The binder, an antibody Fv, covers a surface of a bacterial YcfA family protein made of strands, adjoining loops and part of a helix.

Target: MNWPSVKARQVLAALFRLGWVEIRQCGSHKTLARTGWPNYIWAFSDGDELGRKMLSRIAKHTGLTPEDL

Starting design: VH: EVQLVQSGAEVKKPGASVKVSCKASGYTFDYALIHWVRQAPGQGLEWIGGIPTDVGVAKYRQKFQGRVTMTADTSTSTVYMELSSLRSEDTAVYYCARYPNGYGYYDNDYGMDVWGQGTLVTVSS VL: DVQVTQSPSSLSASVGDRVTITCRSSQSLLYKEGINSLSWYLHKPGKAPQLLIYEASNRQSGVPDRFSGSGSGTDFTLTISSLQPEDFATYYCMQSLEDPATFGQGTKVEIK

Modelled complex:
């Protein structure tokens, strides 16, 4: 996968476009839900820079692809 | 059954560091958030910080920023909290607690639902 | 930081009494329509805290029906409809809308 380096807020926005919905919050983390997927804990601040390794891990839990960014 | 088992009590001198472990079992470790909460003698509960166990960034209460580090080891299902530059006021029972991650929109309990047994850290000269 | 304040700080009660504890937040804890980021915990000396109520009004699995939570925005209530011997403990509310998560100072419920 050819991942760009992006801000966490851009990734979160991409997850929303994929059908993830924020259903709960505990402090600075968010519980995201999507039909057919286990819930996912989003634990980033908007300005965090996410690189290839982190994006690949997020993708495994969410179905995110580089094309979604 | 879901369990969080913490390392044993510690006695430390001022200026030292302590590292408390919290081993999880009975659930999928990499889909949860682990919080750390302490209670000093005669005091209430105080949140220290939280760490996602797979992907994400640990967050700490401001008063601990720079002195606390939380790490997770998914291969052993263990979270660690290290507190440095210890002072006498850091004497407390330290708890880890799970904030569960569920499946779907509506079928899970939320909140810190499972707690470790606590680890007494005593800081004295 | 968001402050949460409990009232009373302590109370004395008998088995069978109805007990009411309040928690007031310095700002609204409403996250989304119908969801408030407020939870209640029970804590006994020498034991880990126990979650009773999450999101202001949802009872945690395994928590007896005598425990209920209510409220929205800034004002919240934990009610124990008929106090049992095992309910003598300190109770804490916690807000988790914003970092840092903050606990109330606690309410100690003692046997009369």
């Amino acid at each position: 996968m050819n991942w760009p380096s992006v801000k966490a807020r851009q990734v979160l926005a991409a997850l929303f476009r994929l059908g993830w919905v924020e259903i709960r919050q505990c402090g600075s983390h968010k519980t995201l839900a999507r039909t057919g997927w286990p819930n996912y804990i989003w634990a980033f601040s908007d300005g965090d820079e996410l690189g290839r390794k982190m994006l690949s891990r997020i993708a495994k839990h969410t179905g995110l692809t580089p094309e979604d960014l | 059954e879901v369990q969080l088992v913490q390392s044993g009590a510690e006695v430390k001198k001022p200026g030292a560091s302590v590292k408390v472990s919290c081993k999880a079992s009975g659930y999928t470790f990499d889909y949860a958030l682990i919080h750390w909460v302490r209670q000093a003698p005669g005091q209430g509960l105080e949140w220290i910080g939280g760490i996602p166990t797979d992907v994400g960034v640990a967050k700490y209460r401001q008063k601990f920023q720079g002195r606390v580090t939380m790490t997770a080891d998914t291969s052993t299902s263990t979270v660690y909290m290290e507190l440095s530059s210890l002072r006498s006021e850091d004497t407390a029972v330290y708890y880890c607690a799970r904030y569960p991650n569920g499946y779907g929109y509506y079928d899970n309990d939320y909140g810190m639902d499972v707690w470790g047994q606590g680890t007494l850290v005593t800081v004295s000269s | 930081d968001v402050q949460v304040t409990q009232s009373p700080s302590s109370l004395s009660a008998s088995v069978g009494d109805r007990v009411t504890i309040t928690c007031r937040s310095s700002q609204s804890l409403l996250y989304k329509e119908g969801i408030n980021s407020l939870s209640w915990y029970l804590h006994k000396p020498g034991k880990a805290p126990q979650l009773l109520i999450y999101e202001a009004s949802n009872r945690q699995s395994g928590v007896p029906d005598r425990f209920s939570g209510s409220g929205s925005g800034t004002d919240f209530t934990l009610t124990i409809s008929s106090l049992q011997p095992e309910d003598f403990a300190t109770y804490y509310c916690m807000q988790s809308l914003e970092d840092p998560a903050t606990f109330g100072q606690g309410t100690k419920v003692e046997i009369k």

Binder residues carry H: (heavy chain) or L: (light chain), target residues have no prefix, and numbering is sequential along each chain. All structures and binding outcomes here are predicted, not measured. Each candidate mutates the incumbent, the best design so far, and is compared with it.

## Candidate 1

H:Val57 rests against Phe44 and shares a backbone hydrogen bond with Ala43; L:Ile35 grazes Ile23. Which tag fits H:Val57→Ile with L:Ile35→Lys: better, worse or tie?

Result: Predicted worse. No reliable pose emerges to show which mutation is responsible, and the starting design stays.

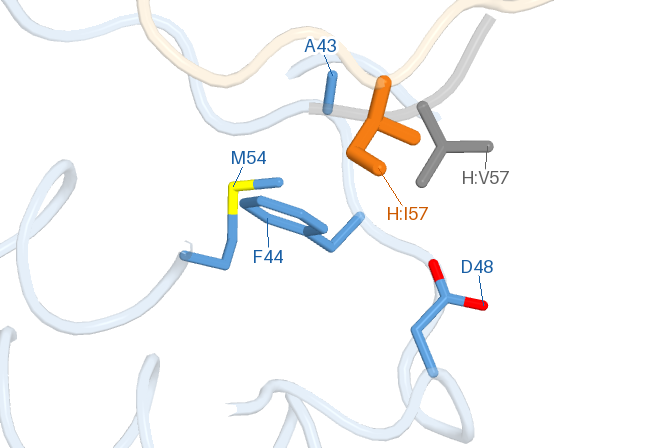
H:Val57→Ile (old side chain gray, new orange), with target residues Ala43, Phe44, Asp48 and Met54 in blue. Throughout, dashed lines are the polar contacts of just the one model drawn; the discussion ignores those that don't recur across predictions.

## Candidate 2

H:Tyr31 lies against His61, and H:Pro52 against Ala43. Good or bad for binding: H:Tyr31→Asn with H:Pro52→Leu?

Result: Good, as modelled; both mutations carry forward. H:Asn31 contacts Tyr40 and hydrogen-bonds to the Ile41 backbone, while H:Leu52 covers Ile41 and Ala43. The Ala43 backbone now bonds to H:Lys59 instead of H:Val57, and H:Val55 leaves Arg57. A closer grip around Ile41 may explain the pair's gain.

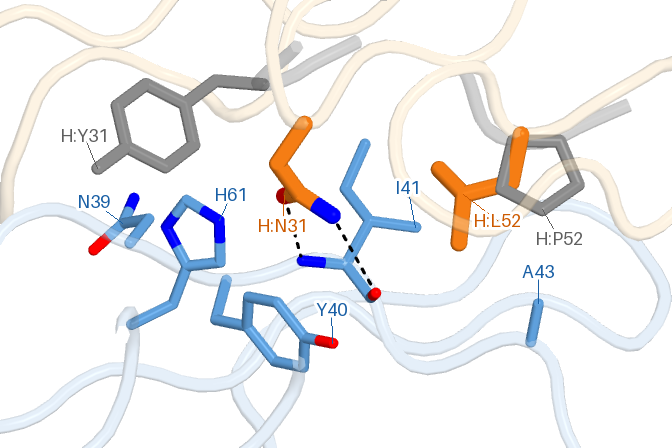
H:Tyr31→Asn and H:Pro52→Leu, with Tyr40, Ile41, Ala43 and His61.

## Candidate 3

H:Tyr110 leans on Arg24; L:Asp99 contacts Gly27 and hydrogen-bonds to Ser28. True or false: H:Tyr110→Glu with L:Asp99→Ser weakens binding?

Result: True, predicted binding weakens, and the pose is uncertain. Glutamate's charge may not compensate for the lost ring, or serine may fall short of Ser28.

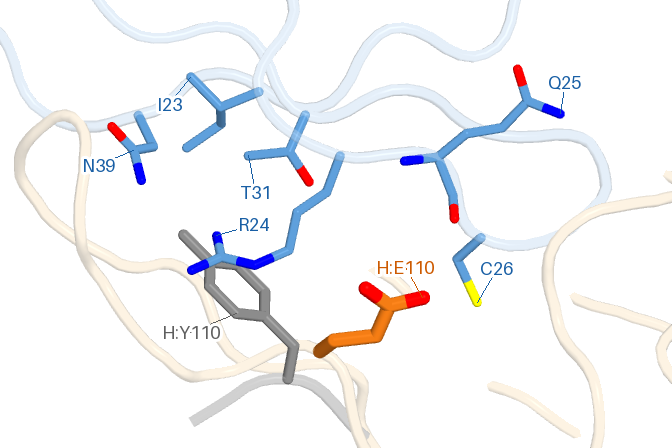
H:Tyr110→Glu, with Arg24, Cys26 and Asn39.

## Candidate 4

H:Tyr99 touches Cys26, and H:Tyr105 touches Ile23 and Ala33. Is binding worse or better with H:Tyr99→Thr and H:Tyr105→His?

Result: Predicted worse, with no dependable pose. Smaller side chains may cover these nonpolar patches less well.

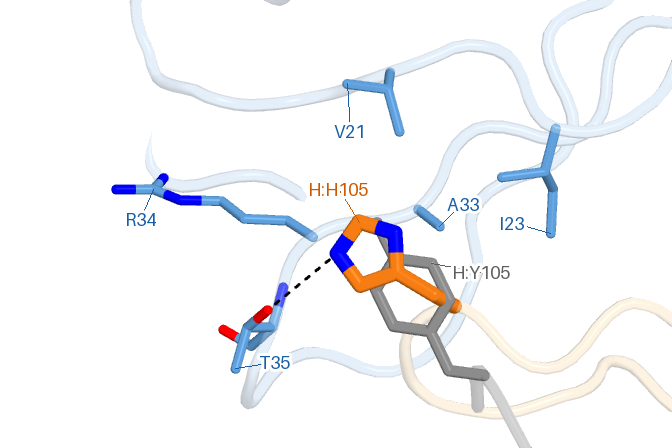
H:Tyr105→His, with Val21, Ile23 and Ala33.

## Candidate 5

H:Leu33 sits against His29. Is H:Leu33→Thr better than, worse than or the same as the incumbent?

Result: Far worse in the prediction, which cannot place the binder reliably. This lone mutation suggests that His29 needs nonpolar cover that the shorter, more polar threonine cannot supply.

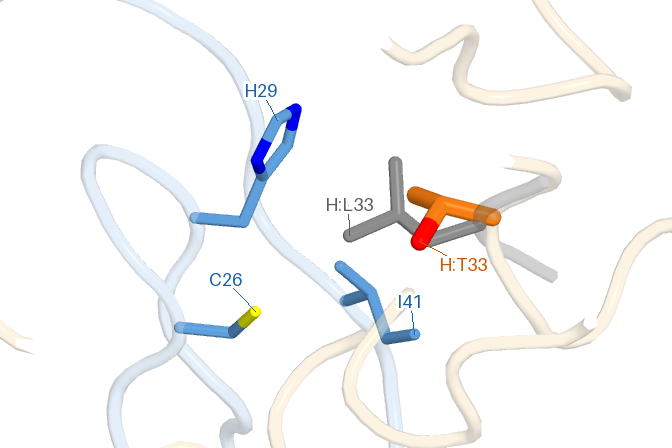
H:Leu33→Thr laid onto the incumbent's pose, with Cys26, His29 and Ile41.

## Candidate 6

L:Tyr31 hydrogen-bonds to Glu22 and lies across it, Arg24 and Gln25; L:Glu55 forms a salt bridge with Arg24. How would you characterise the effect of L:Tyr31→Asn with L:Glu55→Trp?

Result: Unfavourable: predicted binding suffers. The pose is unresolved, but tryptophan cannot keep the salt bridge, and asparagine probably covers less of the strand.

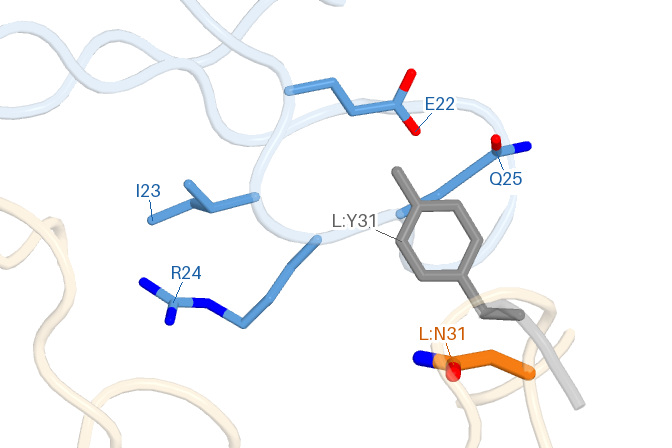
L:Tyr31→Asn, with Glu22, Arg24 and Gln25.

## Candidate 7

H:Lys59 hydrogen-bonds to Ser28, Ser45 and the Ala43 backbone; H:Tyr99 touches Cys26. Which tag fits H:Lys59→Thr with H:Tyr99→Ser: better, worse or tie?

Result: Predicted far worse, without a trustworthy pose. Both replacements are probably too short to reach the old partners.

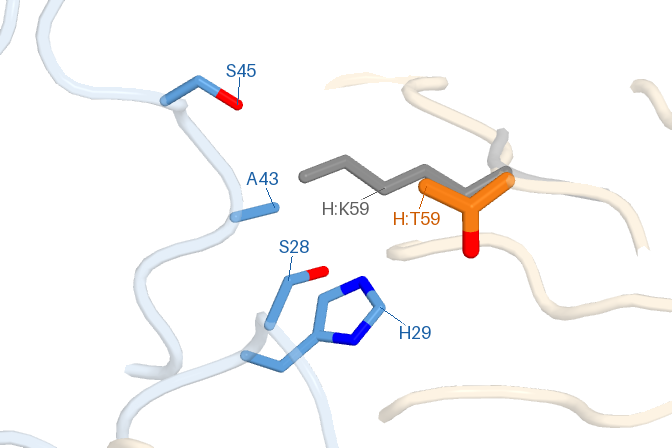
H:Lys59→Thr laid onto the incumbent's pose, with Ser28, Ala43 and Ser45.

## Candidate 8

H:Gly102 brushes Asn39; L:Ser96 contacts Cys26 and shares a backbone hydrogen bond with Gly27. Good or bad for binding: H:Gly102→Tyr with L:Ser96→Arg?

Result: Bad, with a large predicted loss and no clear pose. Either bulky replacement could crowd a spot where the backbones approach closely.

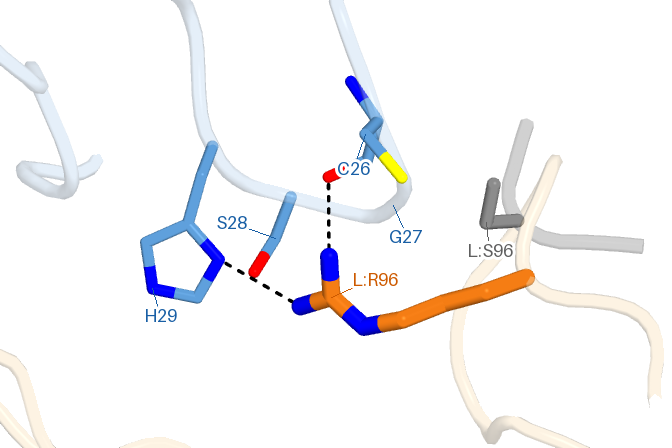
L:Ser96→Arg, with Cys26, Gly27, Ser28 and His29.

## Candidate 9

H:Gly102 skims Asn39, and the L:Leu97 backbone hydrogen-bonds to Gln25. True or false: H:Gly102→Asp with L:Leu97→Lys weakens binding?

Result: True, it is modelled as much weaker, with uncertain placement. The old contacts do not explain so large a drop, though either new charge might disturb its loop.

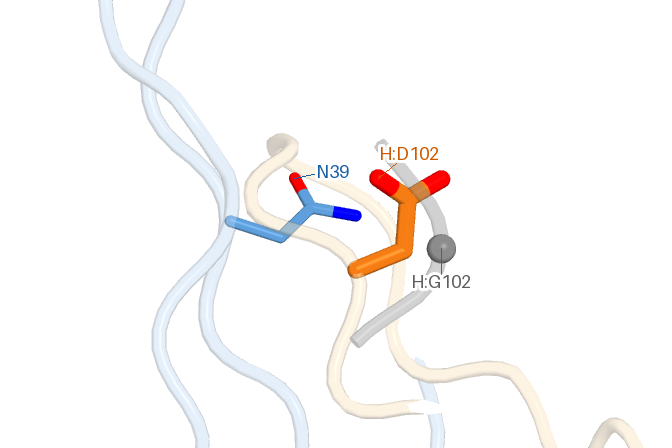
H:Gly102→Asp laid onto the incumbent's pose, with Asn39.

## Candidate 10

H:Gly102 only just meets Asn39, and L:Ile35 grazes Ile23 and Arg24. Is binding worse or better with H:Gly102→Tyr and L:Ile35→Tyr?

Result: Far worse, as computed, with no settled pose. Light contact may not mean there is room for a ring.

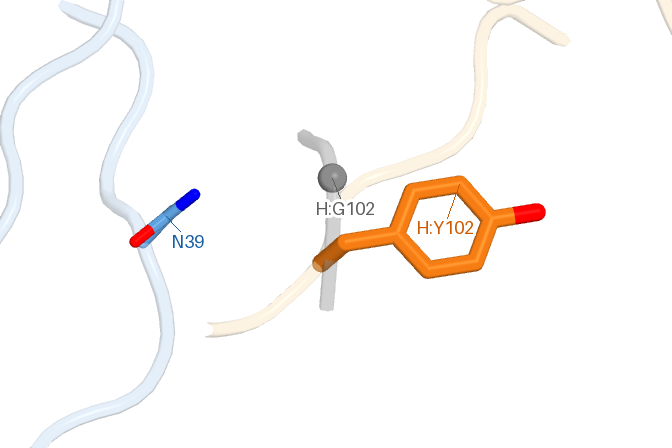
H:Gly102→Tyr, with Asn39.

## Candidate 11

L:Ala101 makes no consistent contact with the target. Is L:Ala101→Leu better than, worse than or the same as the incumbent?

Result: Predicted far better, and the mutation is kept. L:Leu101 brushes Cys26 and Gly27. The backbone hydrogen bond to Asn39 passes from H:Gly104 to H:Gly102, and H:Tyr105 leaves Ala33. These contacts hardly explain so large a gain; leucine may fill a gap and steady nearby loops.

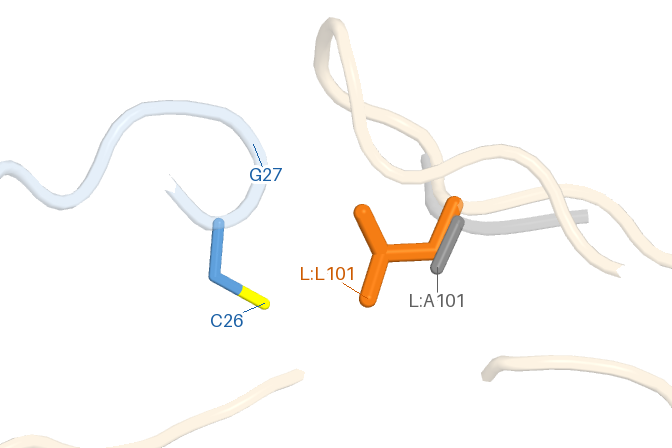
L:Ala101→Leu, with Cys26 and Gly27.

## Candidate 12

L:Asp99 contacts Gly27 and Ser28, hydrogen-bonding to the serine's side chain and backbone. How would you characterise the effect of L:Asp99→Asn?

Result: Unfavourable: modelled binding suffers. Asparagine keeps the hydrogen bonds but loses packing against Ser28, while H:Lys59 trades its bonds to Ser28 and Ala43 for Ser45. Contacts gained by H:Gly104 and H:Tyr105 do not compensate. Aspartate's charge may help position that lysine.

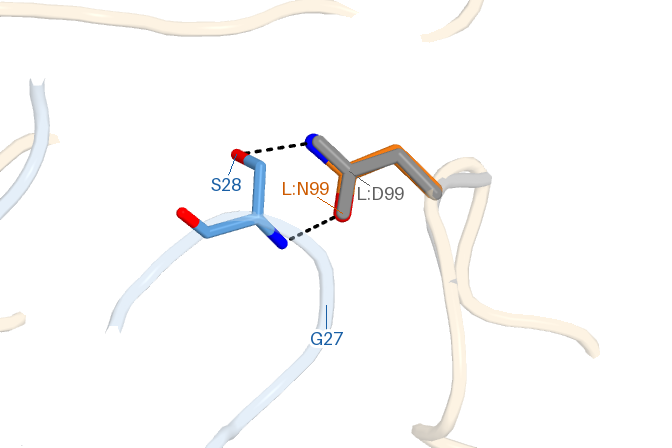
L:Asp99→Asn, with Gly27 and Ser28.

## Candidate 13

H:Asp30 touches His61; H:Asn31 contacts Tyr40 and Ile41 and bonds to the latter's backbone. Which tag fits H:Asp30→Gln with H:Asn31→Tyr: better, worse or tie?

Result: Predicted far worse. H:Gln30 has no steady partner, H:Tyr31 turns to hydrogen-bond with His61, and H:Gly102 loses its bond to Asn39. Together with candidate 2, this suggests that H:31 serves better on the strand than on the helix, though neither candidate isolates it.

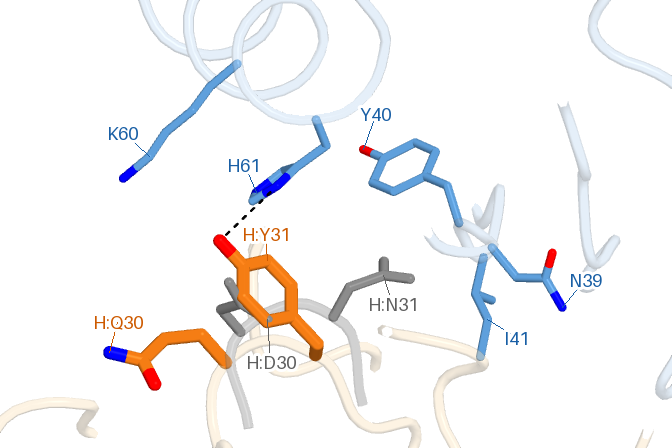
H:Asp30→Gln and H:Asn31→Tyr, with Tyr40, Ile41 and His61.

## Candidate 14

The H:Gly102 backbone hydrogen-bonds to Asn39; L:Tyr31 bonds to Glu22 and covers Arg24 and Gln25. Good or bad for binding: H:Gly102→Lys with L:Tyr31→Glu?

Result: Bad, by a wide predicted margin, with no reliable pose. Losing glycine's flexibility, the ring's broad cover or both could be responsible.

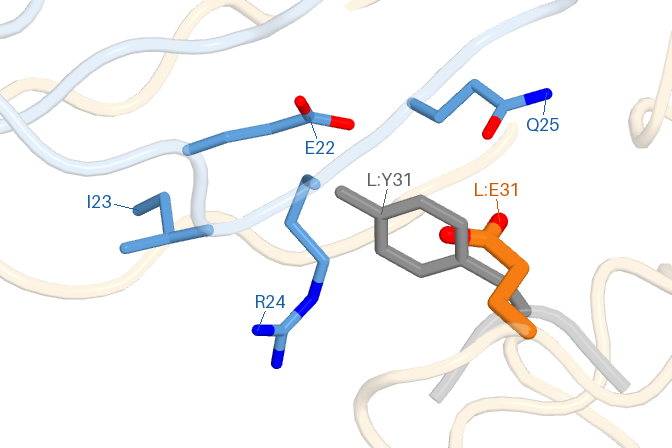
L:Tyr31→Glu laid onto the incumbent's pose, with Glu22, Arg24 and Gln25.

## Candidate 15

H:Leu52 covers Ile41 and Ala43; H:Tyr103 rests on Pro38. True or false: H:Leu52→Val with H:Tyr103→Gly weakens binding?

Result: False, predicted binding strengthens, and both mutations are kept. H:Val52 retains leucine's partners and adds His29, while H:Gly103 merely grazes Asn39. H:Leu33 gains Ile41, H:Asp54 gains Arg57, and the H:Asp30 backbone bonds to His61. Less bulk may let the heavy-chain loops settle closer.

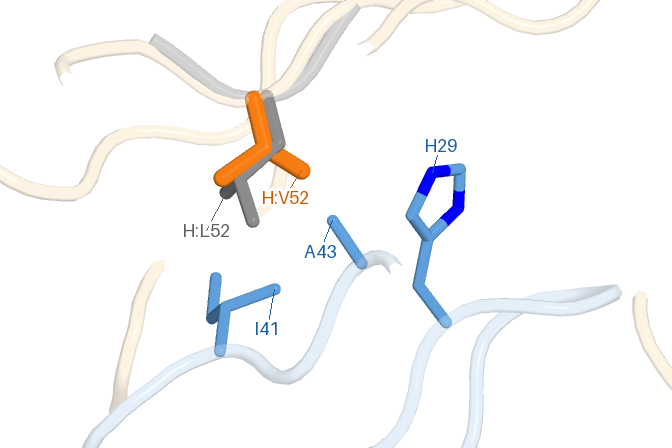
H:Leu52→Val, with His29, Ile41 and Ala43.

## Candidate 16

H:Asn31 contacts Tyr40 and bonds to the Ile41 backbone; H:Lys59 bonds to Ser28, Ser45 and the Ala43 backbone. Is binding worse or better with H:Asn31→Ile and H:Lys59→Met?

Result: Predicted far worse, with the pose in doubt. Neither nonpolar side chain can reproduce those hydrogen bonds, which probably accounts for the loss.

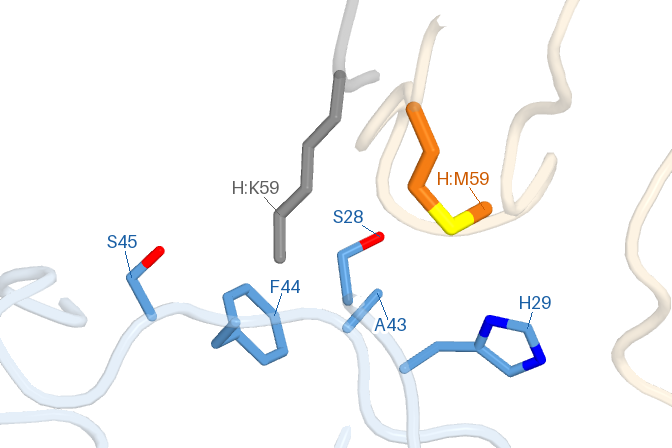
H:Lys59→Met, with Ser28, Ala43 and Ser45.

## What the predictions favour

Candidate 15 is the best overall, with a confidently modelled interface and far better predicted binding than the start. It carries H:Tyr31→Asn, H:Pro52→Val, H:Tyr103→Gly and L:Ala101→Leu.

Final design: VH: EVQLVQSGAEVKKPGASVKVSCKASGYTFDNALIHWVRQAPGQGLEWIGGIVTDVGVAKYRQKFQGRVTMTADTSTSTVYMELSSLRSEDTAVYYCARYPNGGGYYDNDYGMDVWGQGTLVTVSS VL: DVQVTQSPSSLSASVGDRVTITCRSSQSLLYKEGINSLSWYLHKPGKAPQLLIYEASNRQSGVPDRFSGSGSGTDFTLTISSLQPEDFATYYCMQSLEDPLTFGQGTKVEIK

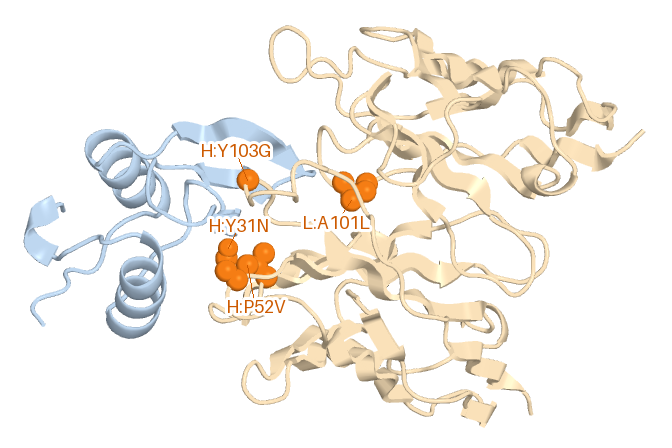
The final complex, with the target pale blue, the binder pale orange and side chains that differ from the start as orange spheres.

The predictions favour a largely nonpolar centre: H:Leu33 and H:Val52 against His29 and Ile41, H:Val55 and H:Val57 against Phe44, and H:Tyr99 and L:Leu101 against Cys26. Around it they favour polar partners: H:Asn31 for the Ile41 backbone, H:Lys59 and L:Asp99 for Ser28, and the acidic L:Glu55 and H:Asp54 for Arg24 and Lys60 respectively. The rings of L:Tyr31 and H:Tyr110 also cover Arg24.

Single mutations give the firmest evidence, supporting leucine at H:33 and L:101 and aspartate at L:99. Paired mutations argue, less directly, against shrinking the tyrosines at Arg24 and Cys26, stripping polar partners, enlarging L:Ser96 or replacing H:Gly102, whose backbone meets Asn39.